# Substitutions in an antibody against a bacterial dinitrogenase iron-molybdenum cofactor biosynthesis domain-containing protein

Target sequence: MKIAIPIAGGTLCQHFGHCEQFALLDVDEAGGRVGAMSLHIPPPHEPGVLPKWLAELGVGLVIAGGMGQRAQAIFSEHGVKVVVGAQGGTPQEIAKAYLGGKLTTGPNACDH

Starting antibody Fv, numbered sequentially along each chain: VH: EVQLVESGGGLVQPGGSLRLSCAASGFTFSKYIMVWVRQAPGKGLEWVAFIAAGGSKTYYADTMKGRFTISRDNSKNTLYLQMNSLRAEDTAVYYCTRDPWWDPKNNVWGQGTLVTVSS VL: DIQMTQSPSSLSASVGDRVTITCSASSSVMYVYWYQQKPGKSPKPWIYRASNLQSGVPSRFSGSGSGTDFTLTISSLQPEDFATYYCQHDSFHKWTFGQGTKVEIK

All structures and binding outcomes here are computed, with no affinity measurements behind them.

## Trial 1

Antibody residues carry H: (heavy) or L: (light), and target residues have no prefix. In the third loops of the two chains, H:W102 hydrogen-bonds to S76 and L:D90 forms a salt bridge with K81. What follows from W to L at position H:102 together with D to E at position L:90?

Predicted affinity rises sharply, and this design becomes the template, the best so far, on which further substitutions are made. H:L102 rests against Q72 on a target helix, while L:E90 keeps the salt bridge and also packs against K81. Leucine may fit the helix more easily, and glutamate may reach the lysine better, but their contributions cannot be separated.

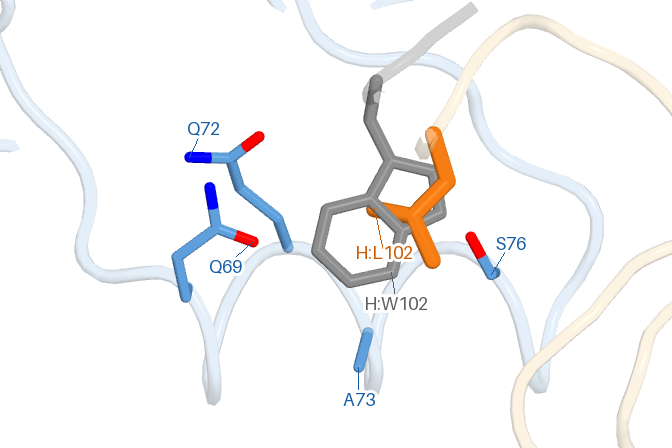
W to L at position H:102 near Q69, Q72, A73 and S76, with the old side chain gray, the new one orange and target residues blue. In every panel, a dashed line is a polar contact in that particular model; the text follows the consensus of the predictions, so the two can differ.

## Trial 2

L:S28, in the first light-chain loop, lies against G100 at the end of a helix. What does S to G at position L:28 do?

Predicted binding is stronger, and the template takes the glycine. It only grazes L99, G100 and G101, but elsewhere H:I33 gains packing with K81 and H:W101 with V82. Removing the side chain may let the antibody settle closer.

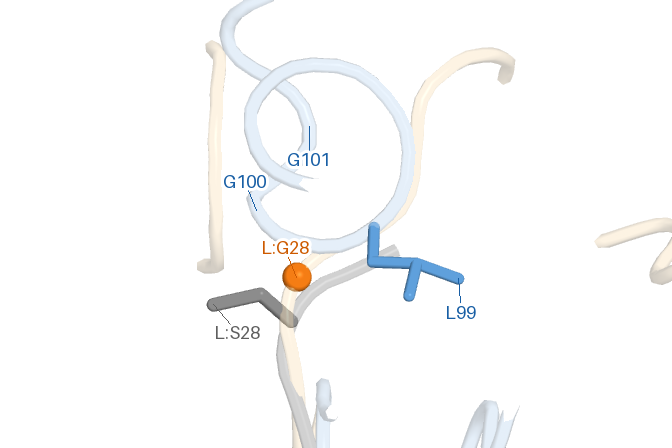
S to G at position L:28, beside L99, G100 and G101.

## Trial 3

H:D99, in the third heavy-chain loop, also forms a salt bridge with K81, which sits on a strand. How does D to E at position H:99 fare?

It scores level with the template, which is retained. The salt bridge survives, though H:I33 and H:F50 lose their packing with K81. Either acid length seems to serve.

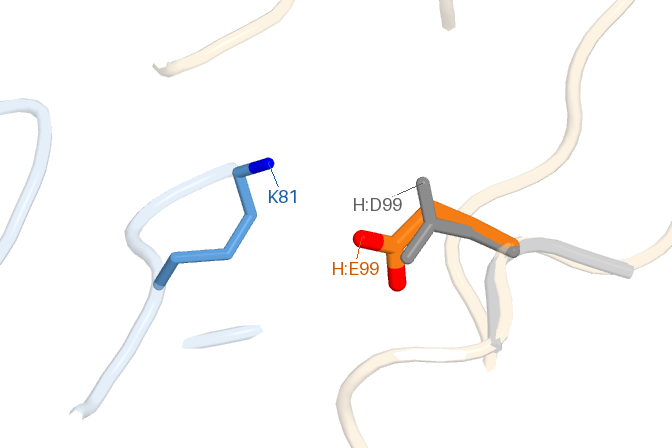
D to E at position H:99, with K81.

## Trial 4

L:S91, in the third light-chain loop, hydrogen-bonds to E29 on a target loop. Does S to T at position L:91 matter?

Predicted affinity holds steady, so the serine stays. Threonine packs against E29 without the hydrogen bond, suggesting that this bond is replaceable.

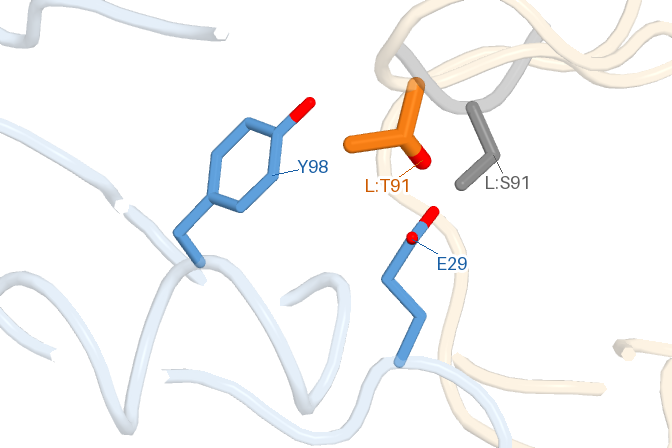
S to T at position L:91, near E29 and Y98.

## Trial 5

H:D99 pairs with K81, and L:S27, in the first light-chain loop, hydrogen-bonds to the E29 backbone. What happens with D to Q at position H:99 and S to I at position L:27?

The modelled interaction gets much weaker, and both are dropped. Glutamine hardly reaches K81, and isoleucine trades the hydrogen bond for packing on A30 and G31. Since glutamate is tolerated at H:99, the lost charge is a plausible cause, though the isoleucine may share responsibility.

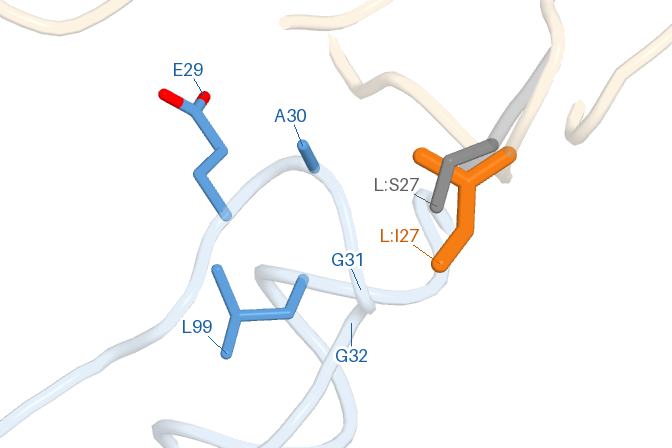
S to I at position L:27, near E29, A30, G31, G32 and L99.

## Trial 6

In the second heavy-chain loop, H:G54 makes a backbone-to-backbone hydrogen bond with E77. What comes of S to replace it, that is, G to S at position H:54?

Predicted binding is essentially unchanged, as is the template. Serine keeps that bond, adds another to the E77 backbone and packs against the residue. H:I33 and H:F50 lose their packing with K81, which may cancel the gain.

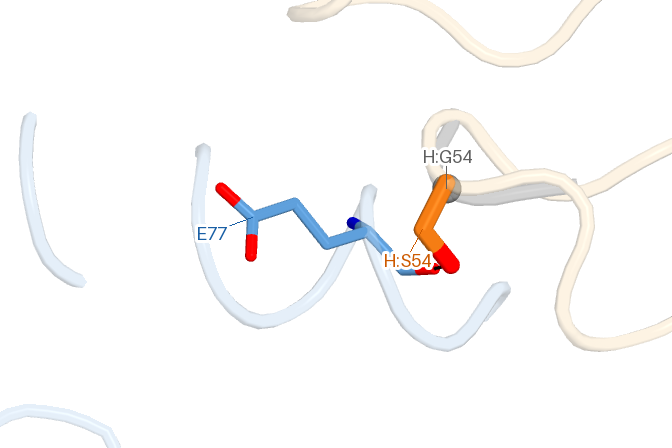
G to S at position H:54, with E77.

## Trial 7

H:I33, in the first heavy-chain loop, lies against S76, G79 and K81, while L:S27 bonds to the E29 backbone. How do I to P at position H:33 and S to T at position L:27 compare with the template?

The pair scores below it and is set aside. Proline only brushes S76, and threonine packs on A30 without the hydrogen bond. H:F50, H:A52 and H:A53 also lose packing around the helix end, so proline may disturb the neighbouring loop, although its effect is not isolated.

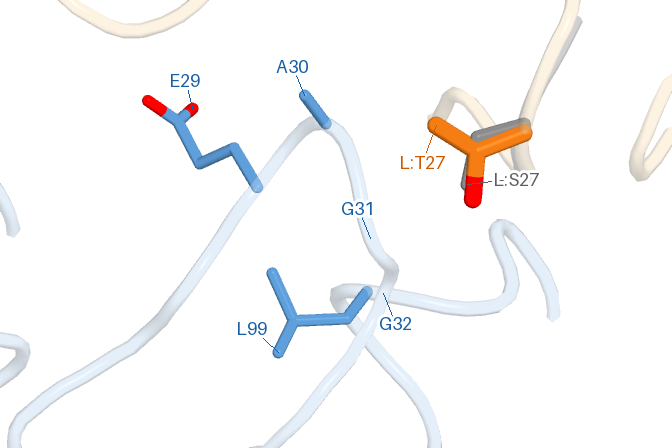
S to T at position L:27, alongside E29, A30, G31, G32 and L99.

## Trial 8

With H:I33 again touching S76, G79 and K81, what is the effect of I to L at position H:33?

Predicted affinity barely moves, and isoleucine remains. Leucine reaches S76 and K81 but not G79. H:W101 gains packing on L61 and V83, while H:L102 leaves Q72, so a similar hydrophobic side chain appears to redistribute contacts without net benefit.

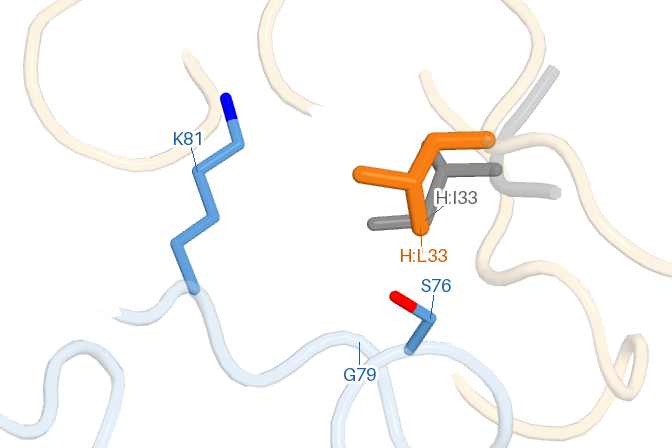
I to L at position H:33, with S76, G79 and K81.

## Trial 9

L:S91 offers its hydrogen bond to E29. How does the design respond to S to H at position L:91?

It scores about even with the template and is not adopted. Histidine packs against E29 and Y98, while the hydrogen bonds from this position and from L:S27 disappear. As with threonine, packing seems able to stand in for polar contact.

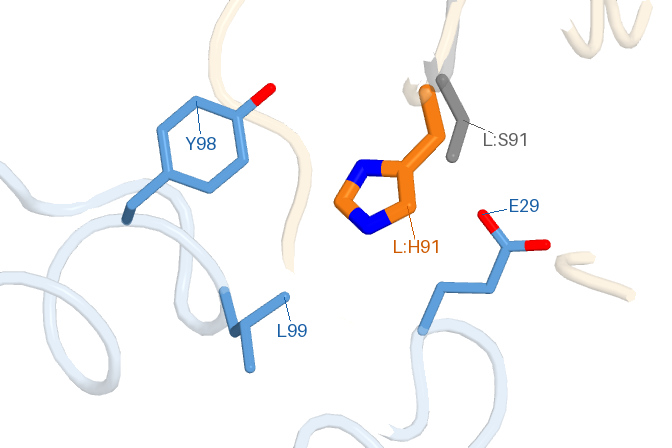
S to H at position L:91, near E29, Y98 and L99.

## Trial 10

H:A53 packs on S76 and bonds to it backbone to backbone. L:F92, in the third light-chain loop, contacts M1, I3, V27, E29, G60 and L61, and its backbone bonds to K81. What do A to S at position H:53 and F to Y at position L:92 bring?

The modelled interaction is about as strong as before, so neither is kept. Serine adds hydrogen bonds to the S76 and E77 backbones. Tyrosine keeps the K81 bond but packs on M1, G60 and K81, leaving I3, V27, E29 and L61. A gain at one site could be masking a loss at the other.

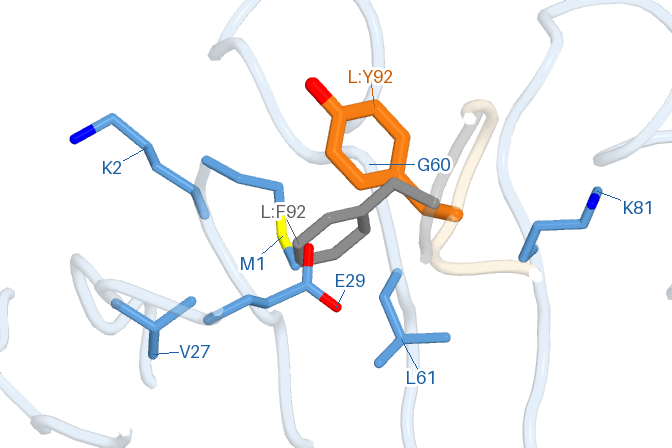
F to Y at position L:92, among M1, K2, V27, E29, G60, L61 and K81.

## Trial 11

H:G54 bonds to the E77 backbone, and H:L102 rests on Q72 and A73. What results from G to S at position H:54 with L to Y at position H:102?

Predicted binding stays about the same, and the template stands. Serine behaves as in trial 6. Tyrosine shifts to S76, K81 and V82, hydrogen-bonding to the V80 and V82 backbones, while H:I33 loses packing with S76 and K81. The new contacts may simply replace the old.

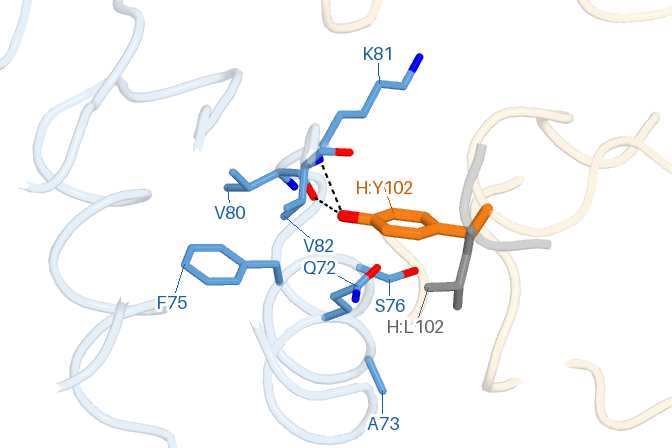
L to Y at position H:102, with Q72, A73, F75, S76, V80, K81 and V82.

## Trial 12

L:G28 makes only glancing contact with L99, G100 and G101. What does G to Y at position L:28 produce?

Predicted affinity falls steeply, so glycine stays. Tyrosine packs against G100, as serine once did. The contacts alone do not explain so large a drop, but the ring may crowd the helix end, or the antibody loop may need glycine's backbone freedom.

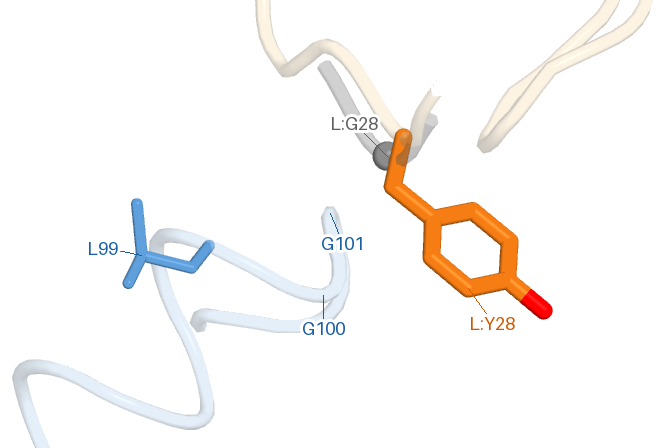
G to Y at position L:28, beside L99, G100 and G101.

## Trial 13

L:F92 covers the largely nonpolar patch of M1, I3, V27, G60 and L61, and also touches E29. How does F to L at position L:92 turn out?

Predicted binding is weaker, and the substitution is discarded. Leucine retains M1, E29, L61 and the backbone bond to K81 but misses I3, V27 and G60. It probably fills this site less completely than an aromatic ring.

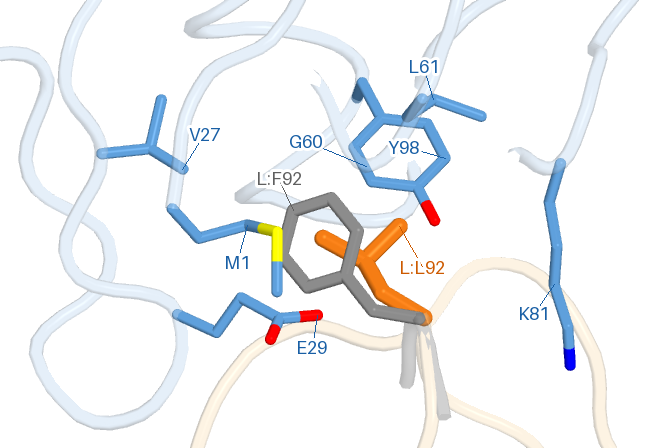
F to L at position L:92, among M1, V27, E29, G60, L61, K81 and Y98.

## Trial 14

H:L102 contacts Q72 and A73, and L:S27 bonds to the E29 backbone. Where do L to Y at position H:102 and S to K at position L:27 leave the design?

It scores on a par with the template, which carries on. Tyrosine repeats its contacts from trial 11. Lysine lies along E29, A30 and G32 and hydrogen-bonds to the L99 backbone, which suggests that L:27 can accept a longer polar side chain.

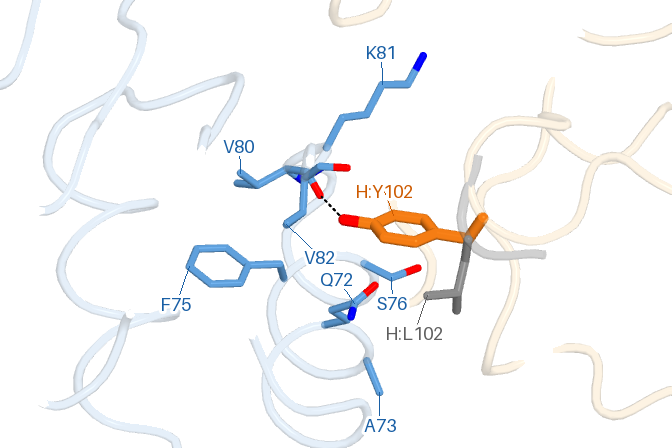
L to Y at position H:102, shown with Q72, A73, F75, S76, V80, K81 and V82.

## Trial 15

H:K57, in the second heavy-chain loop, scarcely touches A55 and H78, while L:F92 occupies the patch around M1, I3 and L61. What follows from K to Q at position H:57 and F to E at position L:92?

The variant scores far below the template and is dropped. No reliable bound arrangement emerges, so its contacts cannot be described. Placing an acid on a nonpolar patch beside E29 is the likelier cause, though the glutamine is not tested alone.

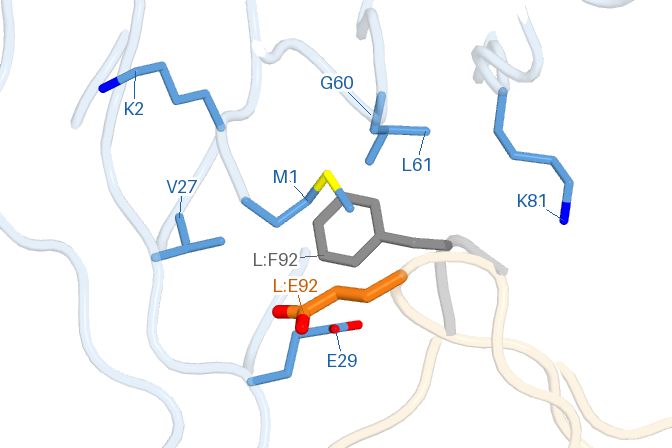
F to E at position L:92, overlaid on the earlier design's pose, with M1, K2, V27, E29, G60, L61 and K81.

## Trial 16

L:G28 skims L99, G100 and G101, and L:H93, in the third light-chain loop, lightly touches M1. What is the result of G to Q at position L:28 with H to V at position L:93?

Predicted binding is much weaker, and neither enters the template. Glutamine packs on G100 and valine on M1, while L:S91 loses its bond to E29. The result fits a preference for glycine at L:28, as in trials 2 and 12, but valine may contribute.

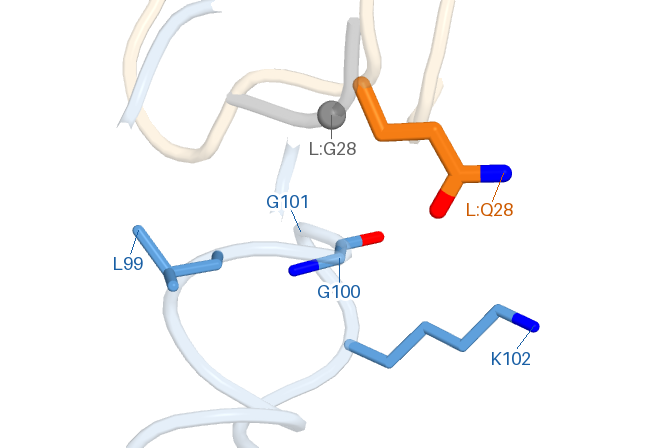
G to Q at position L:28, near L99, G100, G101 and K102.

## Trial 17

In the first light-chain loop, L:M30 lies against Y98, G101 and L103, and L:Y31 just reaches V83. How do M to K at position L:30 and Y to T at position L:31 perform?

The modelled interaction weakens greatly, leaving the template as it is. Lysine packs on V83 and Y98 but loses G101 and L103, and threonine makes no lasting contact. A charge may suit this hydrophobic surface poorly, or the tyrosine may have supported the loop.

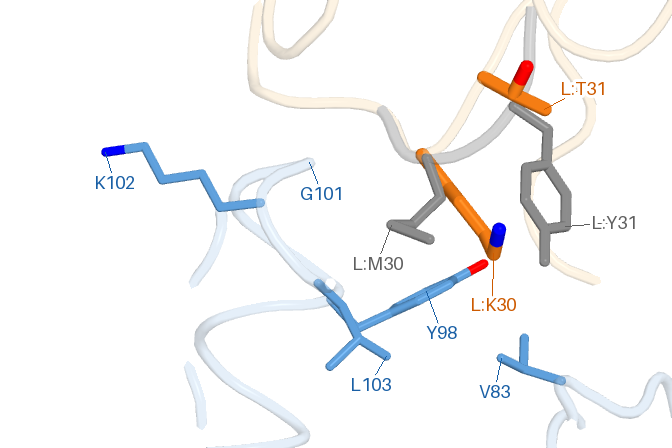
M to K at position L:30 and Y to T at position L:31, with V83, Y98, G101, K102 and L103.

## Trial 18

H:A53, in the second heavy-chain loop, packs on S76 and shares a backbone hydrogen bond with it. What does A to G at position H:53 do?

Predicted affinity rises, and the glycine joins the template. The backbone bond persists without the packing. The H:K31 backbone now bonds to S76, the L:S91 backbone bonds to K81, and H:W101 gains L61, although some other contacts lapse. Losing the methyl group may let the loop sit more comfortably against the helix.

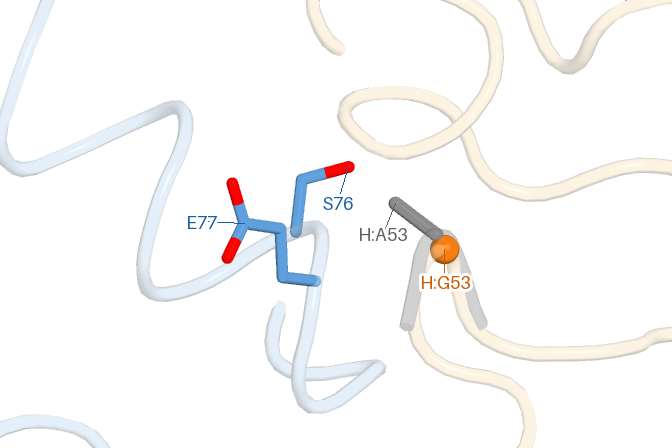
A to G at position H:53, with S76 and E77.

## What the predictions favor

The best design comes from trial 18, and its predicted binding is far stronger than that of the starting antibody. It combines W to L at position H:102, D to E at position L:90, S to G at position L:28 and A to G at position H:53.

Final sequence: VH: EVQLVESGGGLVQPGGSLRLSCAASGFTFSKYIMVWVRQAPGKGLEWVAFIAGGGSKTYYADTMKGRFTISRDNSKNTLYLQMNSLRAEDTAVYYCTRDPWLDPKNNVWGQGTLVTVSS VL: DIQMTQSPSSLSASVGDRVTITCSASSGVMYVYWYQQKPGKSPKPWIYRASNLQSGVPSRFSGSGSGTDFTLTISSLQPEDFATYYCQHESFHKWTFGQGTKVEIK

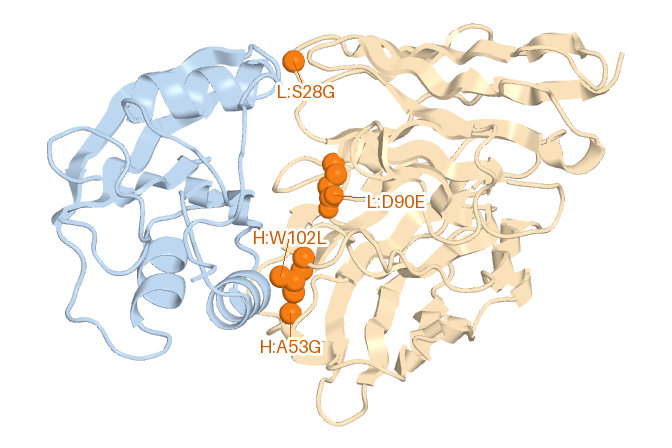
The final complex, with the target pale blue, the antibody pale orange and side chains that differ from the start as orange spheres.

The modelled interface centres on K81, held by acids at H:99 and L:90. Aspartate and glutamate both serve at H:99. Nearby, H:W101 packs on L61 and K81 and bonds to the V82 backbone, though it is never varied.

Nonpolar surfaces favor phenylalanine at L:92 against M1, I3 and L61, methionine at L:30 against Y98 and L103, and isoleucine or leucine at H:33. At H:102, leucine meets Q72 and A73, and tyrosine appears comparable. Close approaches to the helix ends favor glycine, at L:28 beside G100 and at H:53 beside S76. H:54 and L:91 are more tolerant, and extra hydrogen bonds at H:54 bring no predicted gain.

The predictions argue most directly against bulk at L:28 and against shrinking L:92 to leucine. With less certainty, because these substitutions come in pairs, they also argue against charge at L:30 or L:92, proline at H:33 and removing the acid at H:99.